# Interface mutations in a minibinder against a DUF2529 protein

The target was the DUF2529 domain-containing protein from *Cytobacillus kochii*.

Target sequence: MLKIFSTQLFGLFKKWQDSHEESIEDAARILAQASVGEGHIYIYGKQEMQAVGIEATEGVDALANAKVWDSSASFDDISASDRFLIITRESDDKEALLLAQHLSNQFIPFATISALPSDNTEQLASYSDVHFDLQLKQGLVPNESGKRVGYPSAIGALFIYHGIKFTLDEILADY

Starting binder: MSEEEKKRIMQLANEAFSRKLALPRRGGKSEAVRELDDQLFDIYRGPRTEEELEAARAVLERSPEILEAAQ

Predicted starting complex, target first:
Amino acid sequence: MLKIFSTQLFGLFKKWQDSHEESIEDAARILAQASVGEGHIYIYGKQEMQAVGIEATEGVDALANAKVWDSSASFDDISASDRFLIITRESDDKEALLLAQHLSNQFIPFATISALPSDNTEQLASYSDVHFDLQLKQGLVPNESGKRVGYPSAIGALFIYHGIKFTLDEILADY
Amino acid sequence: MSEEEKKRIMQLANEAFSRKLALPRRGGKSEAVRELDDQLFDIYRGPRTEEELEAARAVLERSPEILEAAQ
Repeated sequence: MLKIFSTQLFGLFKKWQDSHEESIEDAARILAQASVGEGHIYIYGKQEMQAVGIEATEGVDALANAKVWDSSASFDDISASDRFLIITRESDDKEALLLAQHLSNQFIPFATISALPSDNTEQLASYSDVHFDLQLKQGLVPNESGKRVGYPSAIGALFIYHGIKFTLDEILADY
Repeated sequence: MSEEEKKRIMQLANEAFSRKLALPRRGGKSEAVRELDDQLFDIYRGPRTEEELEAARAVLERSPEILEAAQ
């Protein structure tokens, strides 16, 4: 199972790298605006996507000015200098959509990453300045019953996050 | 300089940046748009003097014309 998972995952890394190159630059420039200014970079990861917030704030290469967004915090605490990275499993996550709608209405730039696309009219891509669709409809490996397992949502989100972080560091090095 | 003025300048800079991101790929790579993007970063650092504040206003006043031309 691990060999099949590994082969499929390497194919996905190539696909994500090729399809998101320009979006990674745009997302990095969004986050850099908080880093050069007075704002915070808020990371809001839902469910397993909380892994991105942990990496950004507690990892070896922690992102300066990063904070995990507290889902109980008031939207009134958000300033025009703040920037957001929102990461969800579902591209139509209701809680994340409320935040995205608020940020869009206030002209606060933000980027989003979602694993599972949605056909709903209301989805994160509709409000995001930059949206990363990982296009992960099922697990990468069949189990003994034929069910798909090994859904690599957090791995894919972390891959995109690291791409953003590398580019952000390059931008800030010039400032 | 008042805090209200700073807040308004930051909001206008955010609006200009959002419009820049909405440009087609060709327009976004023009020299005028790249220069605008660098000038917006200077605004995000926070103007500290009246001269810097006036420079920020001038950038924001020119931004719609630059962005429209890059459509």

All structures and changes in binding described here came from prediction, and none was measured.

## Helix 1 and the end of helix 3

The first design combined Asn14 to Thr, Asp37 to Met and Tyr44 to Arg, and was predicted to be strongly deleterious. In the starting binder, Asn14 hydrogen-bonded to the target's Arg83 and the backbone of its Ala80 and Phe107. Asp37 formed a salt bridge with target Arg29, and Tyr44 lay against target Gln33. The variant could not be placed reliably, so its contacts were unknown, and the starting binder remained the current lead.

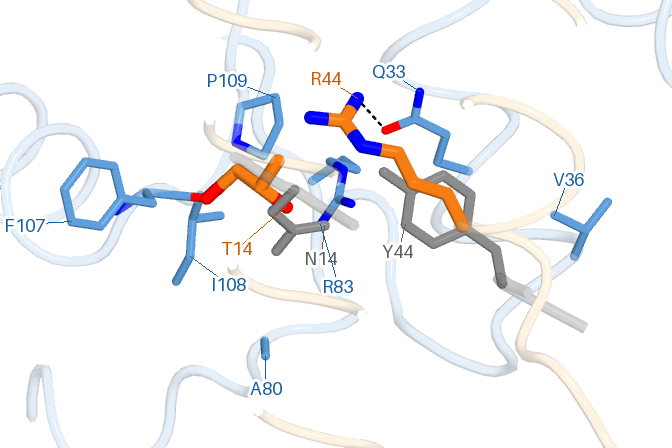
Asn14 to Thr and Tyr44 to Arg near target Gln33, Ala80, Arg83 and Phe107, with old side chains in gray, new ones in orange and target residues in blue. In every panel, a dashed line is a polar contact in that particular model; the discussion ignores those that don't recur across predictions.

Arg45 to Tyr, made alone, was predicted to be strongly deleterious. This helix 3 arginine had rested against the target's Val36 and Tyr175, and no dependable binding mode emerged with tyrosine. A rigid ring may fit poorly where a flexible chain had followed the surface.

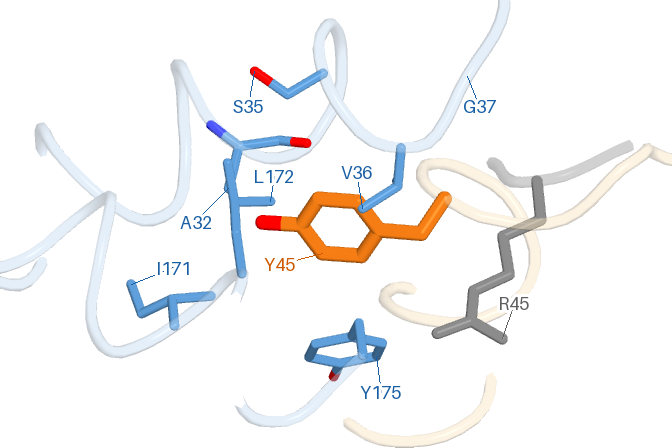
Arg45 to Tyr, laid onto the lead's pose, near target Val36, Gly37 and Tyr175.

## Contacts along the target helix bearing Arg29

Pairing Phe17 to Leu with Arg25 to Gln gave a deleterious prediction. Phe17, in helix 1, had contacted the target's Arg29, Ile30, Gln33 and Pro109, while Arg25, in helix 2, formed a salt bridge with target Glu22. The variant's placement was uncertain, but either the smaller hydrophobic surface or the lost charge could have been responsible.

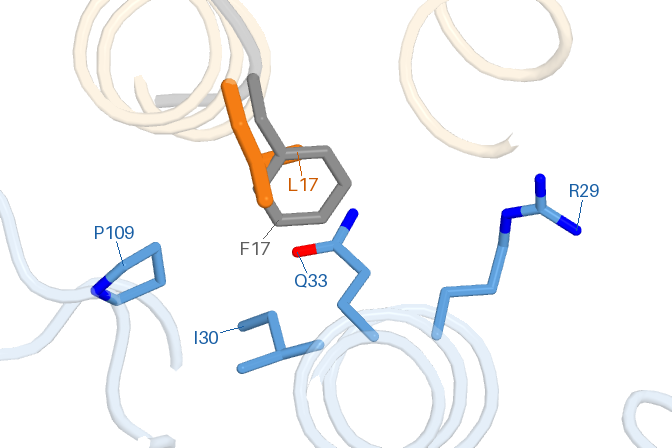
Phe17 to Leu among target Arg29, Ile30, Gln33 and Pro109.

Asp37 to Trp with Tyr44 to Asn was predicted to be highly deleterious, and the complex could not be modelled with confidence. The mutations removed the acid opposite target Arg29 and the ring against target Gln33, and their effects could not be separated.

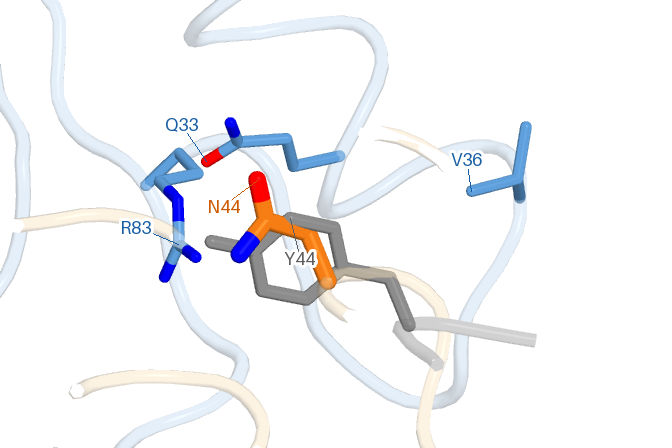
Tyr44 to Asn, laid onto the lead's pose, near target Gln33, Val36 and Arg83.

For Glu15 to Asp, Phe17 to Lys and Phe41 to Leu, the prediction was strongly deleterious. Glu15 had touched target Phe107, and Phe41, in helix 3, had covered the target's Arg29, Ala32, Gln33, Val36, Ile171 and Tyr175. No reliable complex emerged. Leucine probably covered less of that patch, and lysine at position 17 would have brought a positive charge close to target Arg29.

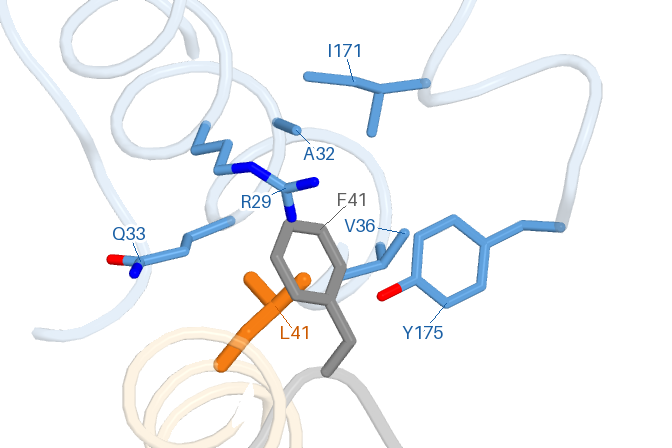
Phe41 to Leu beside target Ala32, Gln33, Val36, Ile171 and Tyr175.

The next design, with Leu21 to Arg, Asp37 to Gln and Phe41 to Val, was predicted to be strongly deleterious. Leu21 had lain against the target's Asp26, Ile30 and Asp129. Arginine might have paired with those acids, but the design also gave up a salt bridge and a large aromatic ring, and its position on the target was unresolved.

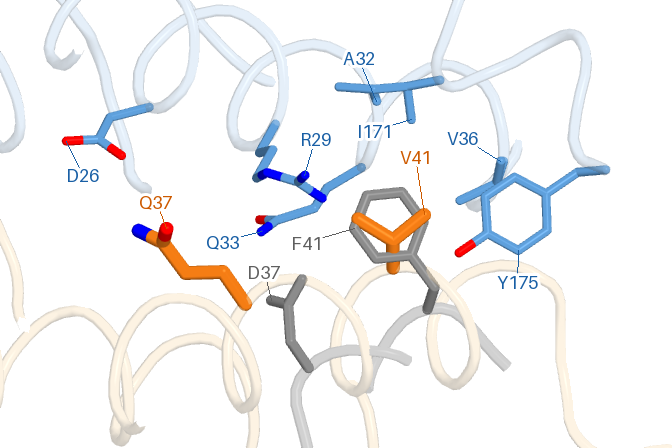
Phe41 to Val and Asp37 to Gln near target Arg29, Gln33, Val36 and Tyr175.

## Arg45 and the middle of helix 1

Together, Asp37 to Met, Arg45 to Phe and Arg62 to Glu were predicted to be highly deleterious, with no trustworthy placement. Arg62, in helix 4, had made no steady contact with the target. The likelier causes were the loss of the acid facing target Arg29 and, once more, a ring at position 45.

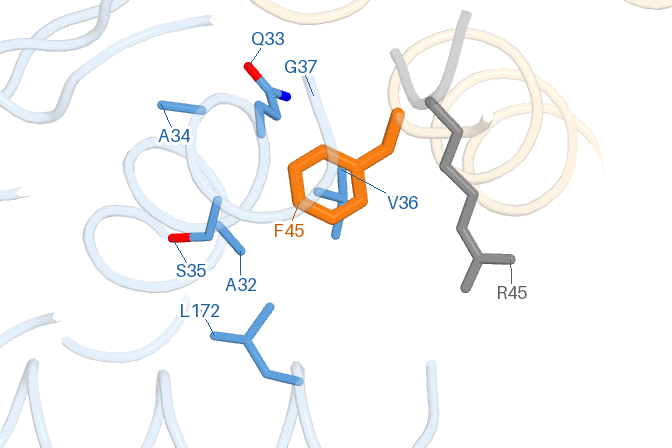
Arg45 to Phe, laid onto the lead's pose, near target Gln33, Val36 and Gly37.

Asn14 to Lys, Glu15 to Asp and Arg25 to Val produced a strongly deleterious prediction and an uncertain complex. Lysine could not be expected to reproduce the asparagine's hydrogen bonds and might have repelled target Arg83. Valine offered no charge to target Glu22, and the shorter aspartate may have fallen short of target Phe107.

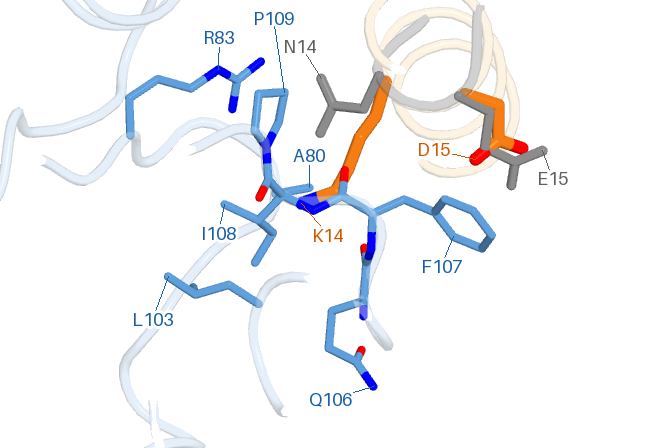
Asn14 to Lys and Glu15 to Asp, laid onto the lead's pose, near target Ala80, Arg83 and Phe107.

A design carrying Met10 to Ala, Tyr44 to Ser and Arg45 to Tyr was predicted to be strongly deleterious and could not be positioned reliably. Met10, in helix 1, had only grazed the target's Ala80 and Ser81. Because Arg45 to Tyr had a similar predicted effect alone, the result said little about the other mutations.

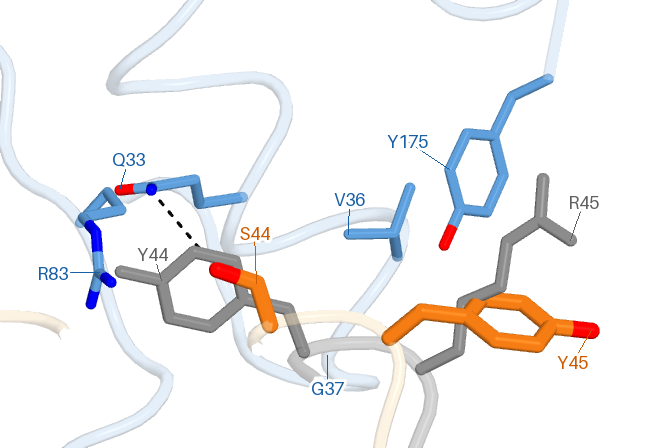
Tyr44 to Ser and Arg45 to Tyr near target Gln33, Val36 and Tyr175.

Combining Phe17 to Leu, Asp37 to Tyr and Arg45 to Phe was predicted to be highly deleterious. No convincing binding mode was found. The design shrank a hydrophobic contact, removed the charge opposite target Arg29 and put a ring at position 45, any of which may have contributed.

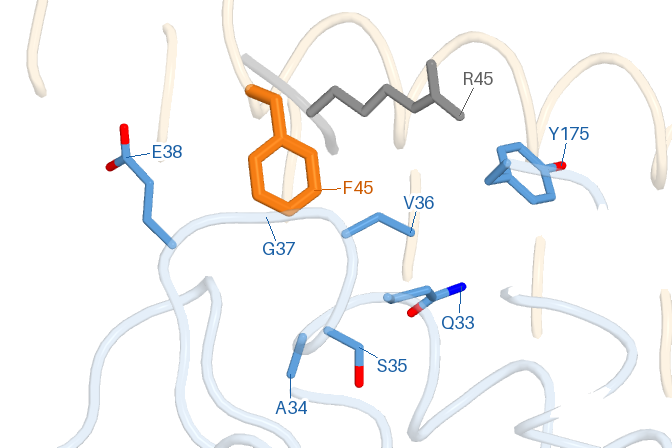
Arg45 to Phe, laid onto the lead's pose, near target Val36, Gly37 and Tyr175.

## Polar contacts with target Arg29 and Arg83

Ser18 to Ala with Asp37 to Glu was predicted to be beneficial, and this design became the current lead. Ser18, in helix 1, had brushed the target's Pro109 and Asp129, whereas alanine brushed only Asp129. Glu37 kept the salt bridge with target Arg29, and the binder's Lys20 no longer sat close to that like charge. The longer acid, the eased repulsion or alanine's preference for helices may have helped, but neither mutation was tested alone.

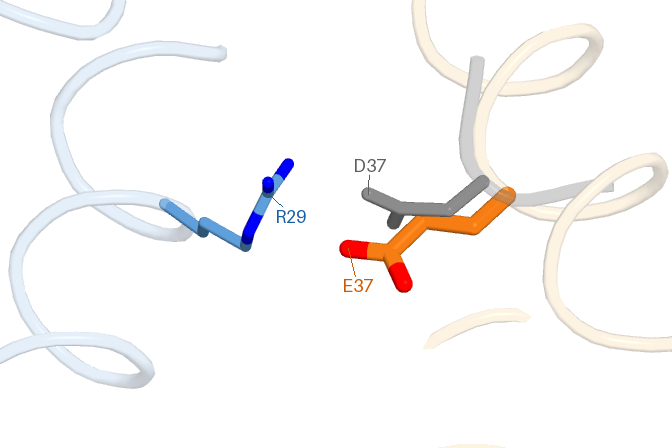
Asp37 to Glu opposite target Arg29.

On this new lead, the single mutation Asn14 to Gln was predicted to be strongly deleterious, leaving no reliable complex. Glutamine carries the same amide on a chain one carbon longer. The hydrogen bonds to the target's Arg83 and the backbone of its Ala80 and Phe107 therefore probably depended on the exact reach of asparagine.

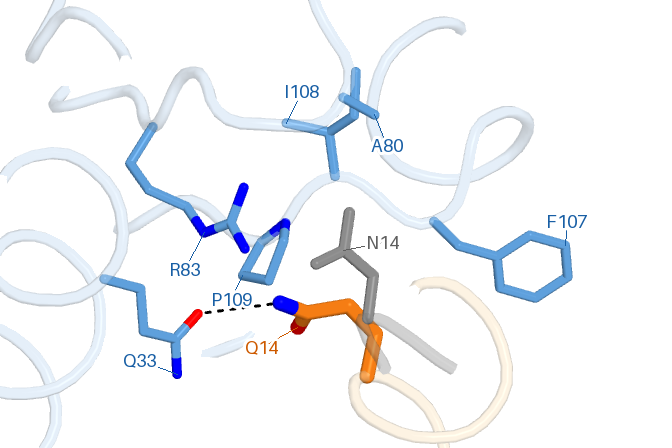
Asn14 to Gln near target Ala80, Arg83, Phe107 and Pro109.

## The Tyr175 and Phe107 patches of the target

The prediction for Tyr44 to Trp, Arg45 to Glu and Leu53 to Ala was beneficial, and this design became the current lead. Trp44 lay against target Gln33 as tyrosine had, perhaps helped by its larger ring. Glu45 only skimmed the target's Val36, Gly37 and Tyr175, and position 53, in helix 4, stayed out of steady contact. The binder's Leu21 also lost its contact with target Ile30, so the contacts did not clearly explain the gain.

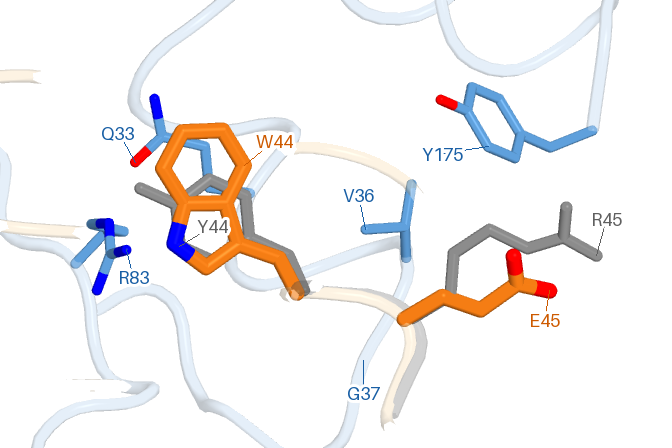
Tyr44 to Trp and Arg45 to Glu near target Gln33, Val36 and Tyr175.

Gln11 to Glu with Asp38 to Tyr was predicted to be strongly deleterious, and the variant's placement was uncertain. In the current lead, Gln11 hydrogen-bonded to the backbone of target Gln106 and touched target Phe107, while Asp38 lightly contacted target Arg29. A new charge beside the Phe107 ring may have been unfavorable, as may a bulky, uncharged side chain at position 38.

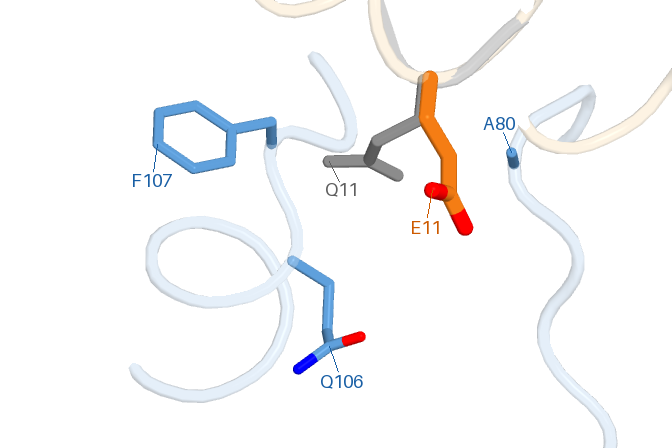
Gln11 to Glu, laid onto the lead's pose, near target Ala80, Gln106 and Phe107.

Glu3 to Pro, Gln11 to Thr and Glu45 to Arg were together predicted to be beneficial and were carried forward. Position 3 made no steady target contact before or after. Thr11 still touched target Phe107 but lacked the backbone hydrogen bond, which thus appeared dispensable. The restored Arg45 again rested on the target's Val36 and Tyr175. Elsewhere in the binder, Asp38 gained a hydrogen bond to target Tyr175, and Leu21 gained contact with target Asp26. These added contacts may explain the gain, though no single mutation could be credited.

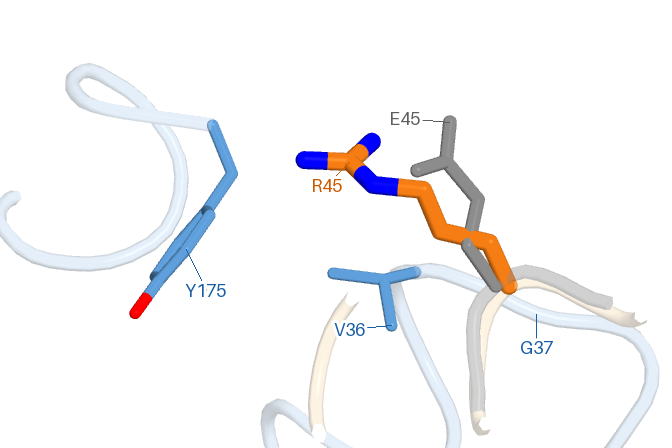
Glu45 to Arg near target Val36, Gly37 and Tyr175.

Glu15 to Met, made alone, was predicted to be beneficial and was retained. Both side chains lay against target Phe107. Methionine's flexible, nonpolar chain probably suited that aromatic ring better than a carboxylate did.

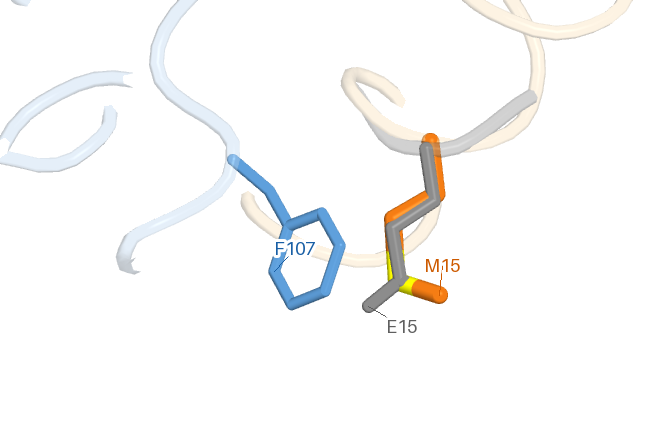
Glu15 to Met beside target Phe107.

## The complete interface

This last design was the best overall, with a confidently modelled interface and a large predicted improvement over the start. It carried Glu3 to Pro, Gln11 to Thr, Glu15 to Met, Ser18 to Ala, Asp37 to Glu, Tyr44 to Trp and Leu53 to Ala.

Final binder: MSPEEKKRIMTLANMAFARKLALPRRGGKSEAVRELEDQLFDIWRGPRTEEEAEAARAVLERSPEILEAAQ

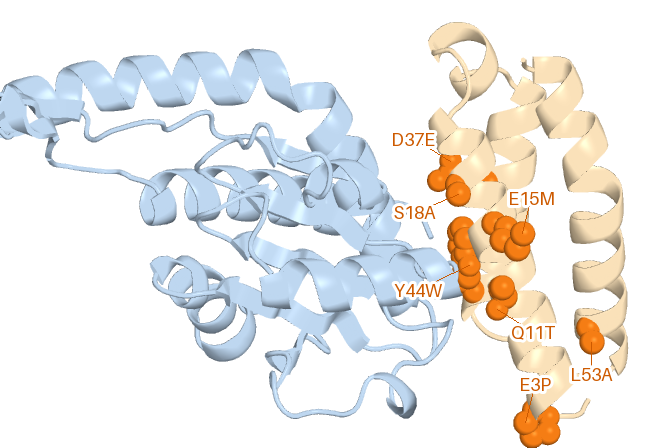
The final complex, with the target in pale blue, the binder in pale orange and side chains that differ from the start as orange spheres.

The predictions favored asparagine at binder position 14, hydrogen-bonded to the target's Arg83 and nearby backbone, with uncharged Thr11 and Met15 against target Phe107. Along the target helix spanning Arg29 to Val36, the favored designs kept Phe17 and Phe41 and carried a large aromatic residue at position 44. They also kept an acid at position 37 for target Arg29, with Asp38 and Arg45 meeting target Tyr175. The binder's Leu21 contacted target Asp26, and its Arg25 and Lys6 paired with the target's Glu22 and Glu38, respectively.

The clearest mutations to avoid, each predicted to be deleterious alone, were lengthening Asn14 to Gln and placing tyrosine at position 45. The predictions also disfavored replacing either phenylalanine, removing the charge at position 25 or 37, and putting a nonaromatic residue at position 44, although that evidence came only from combined mutations.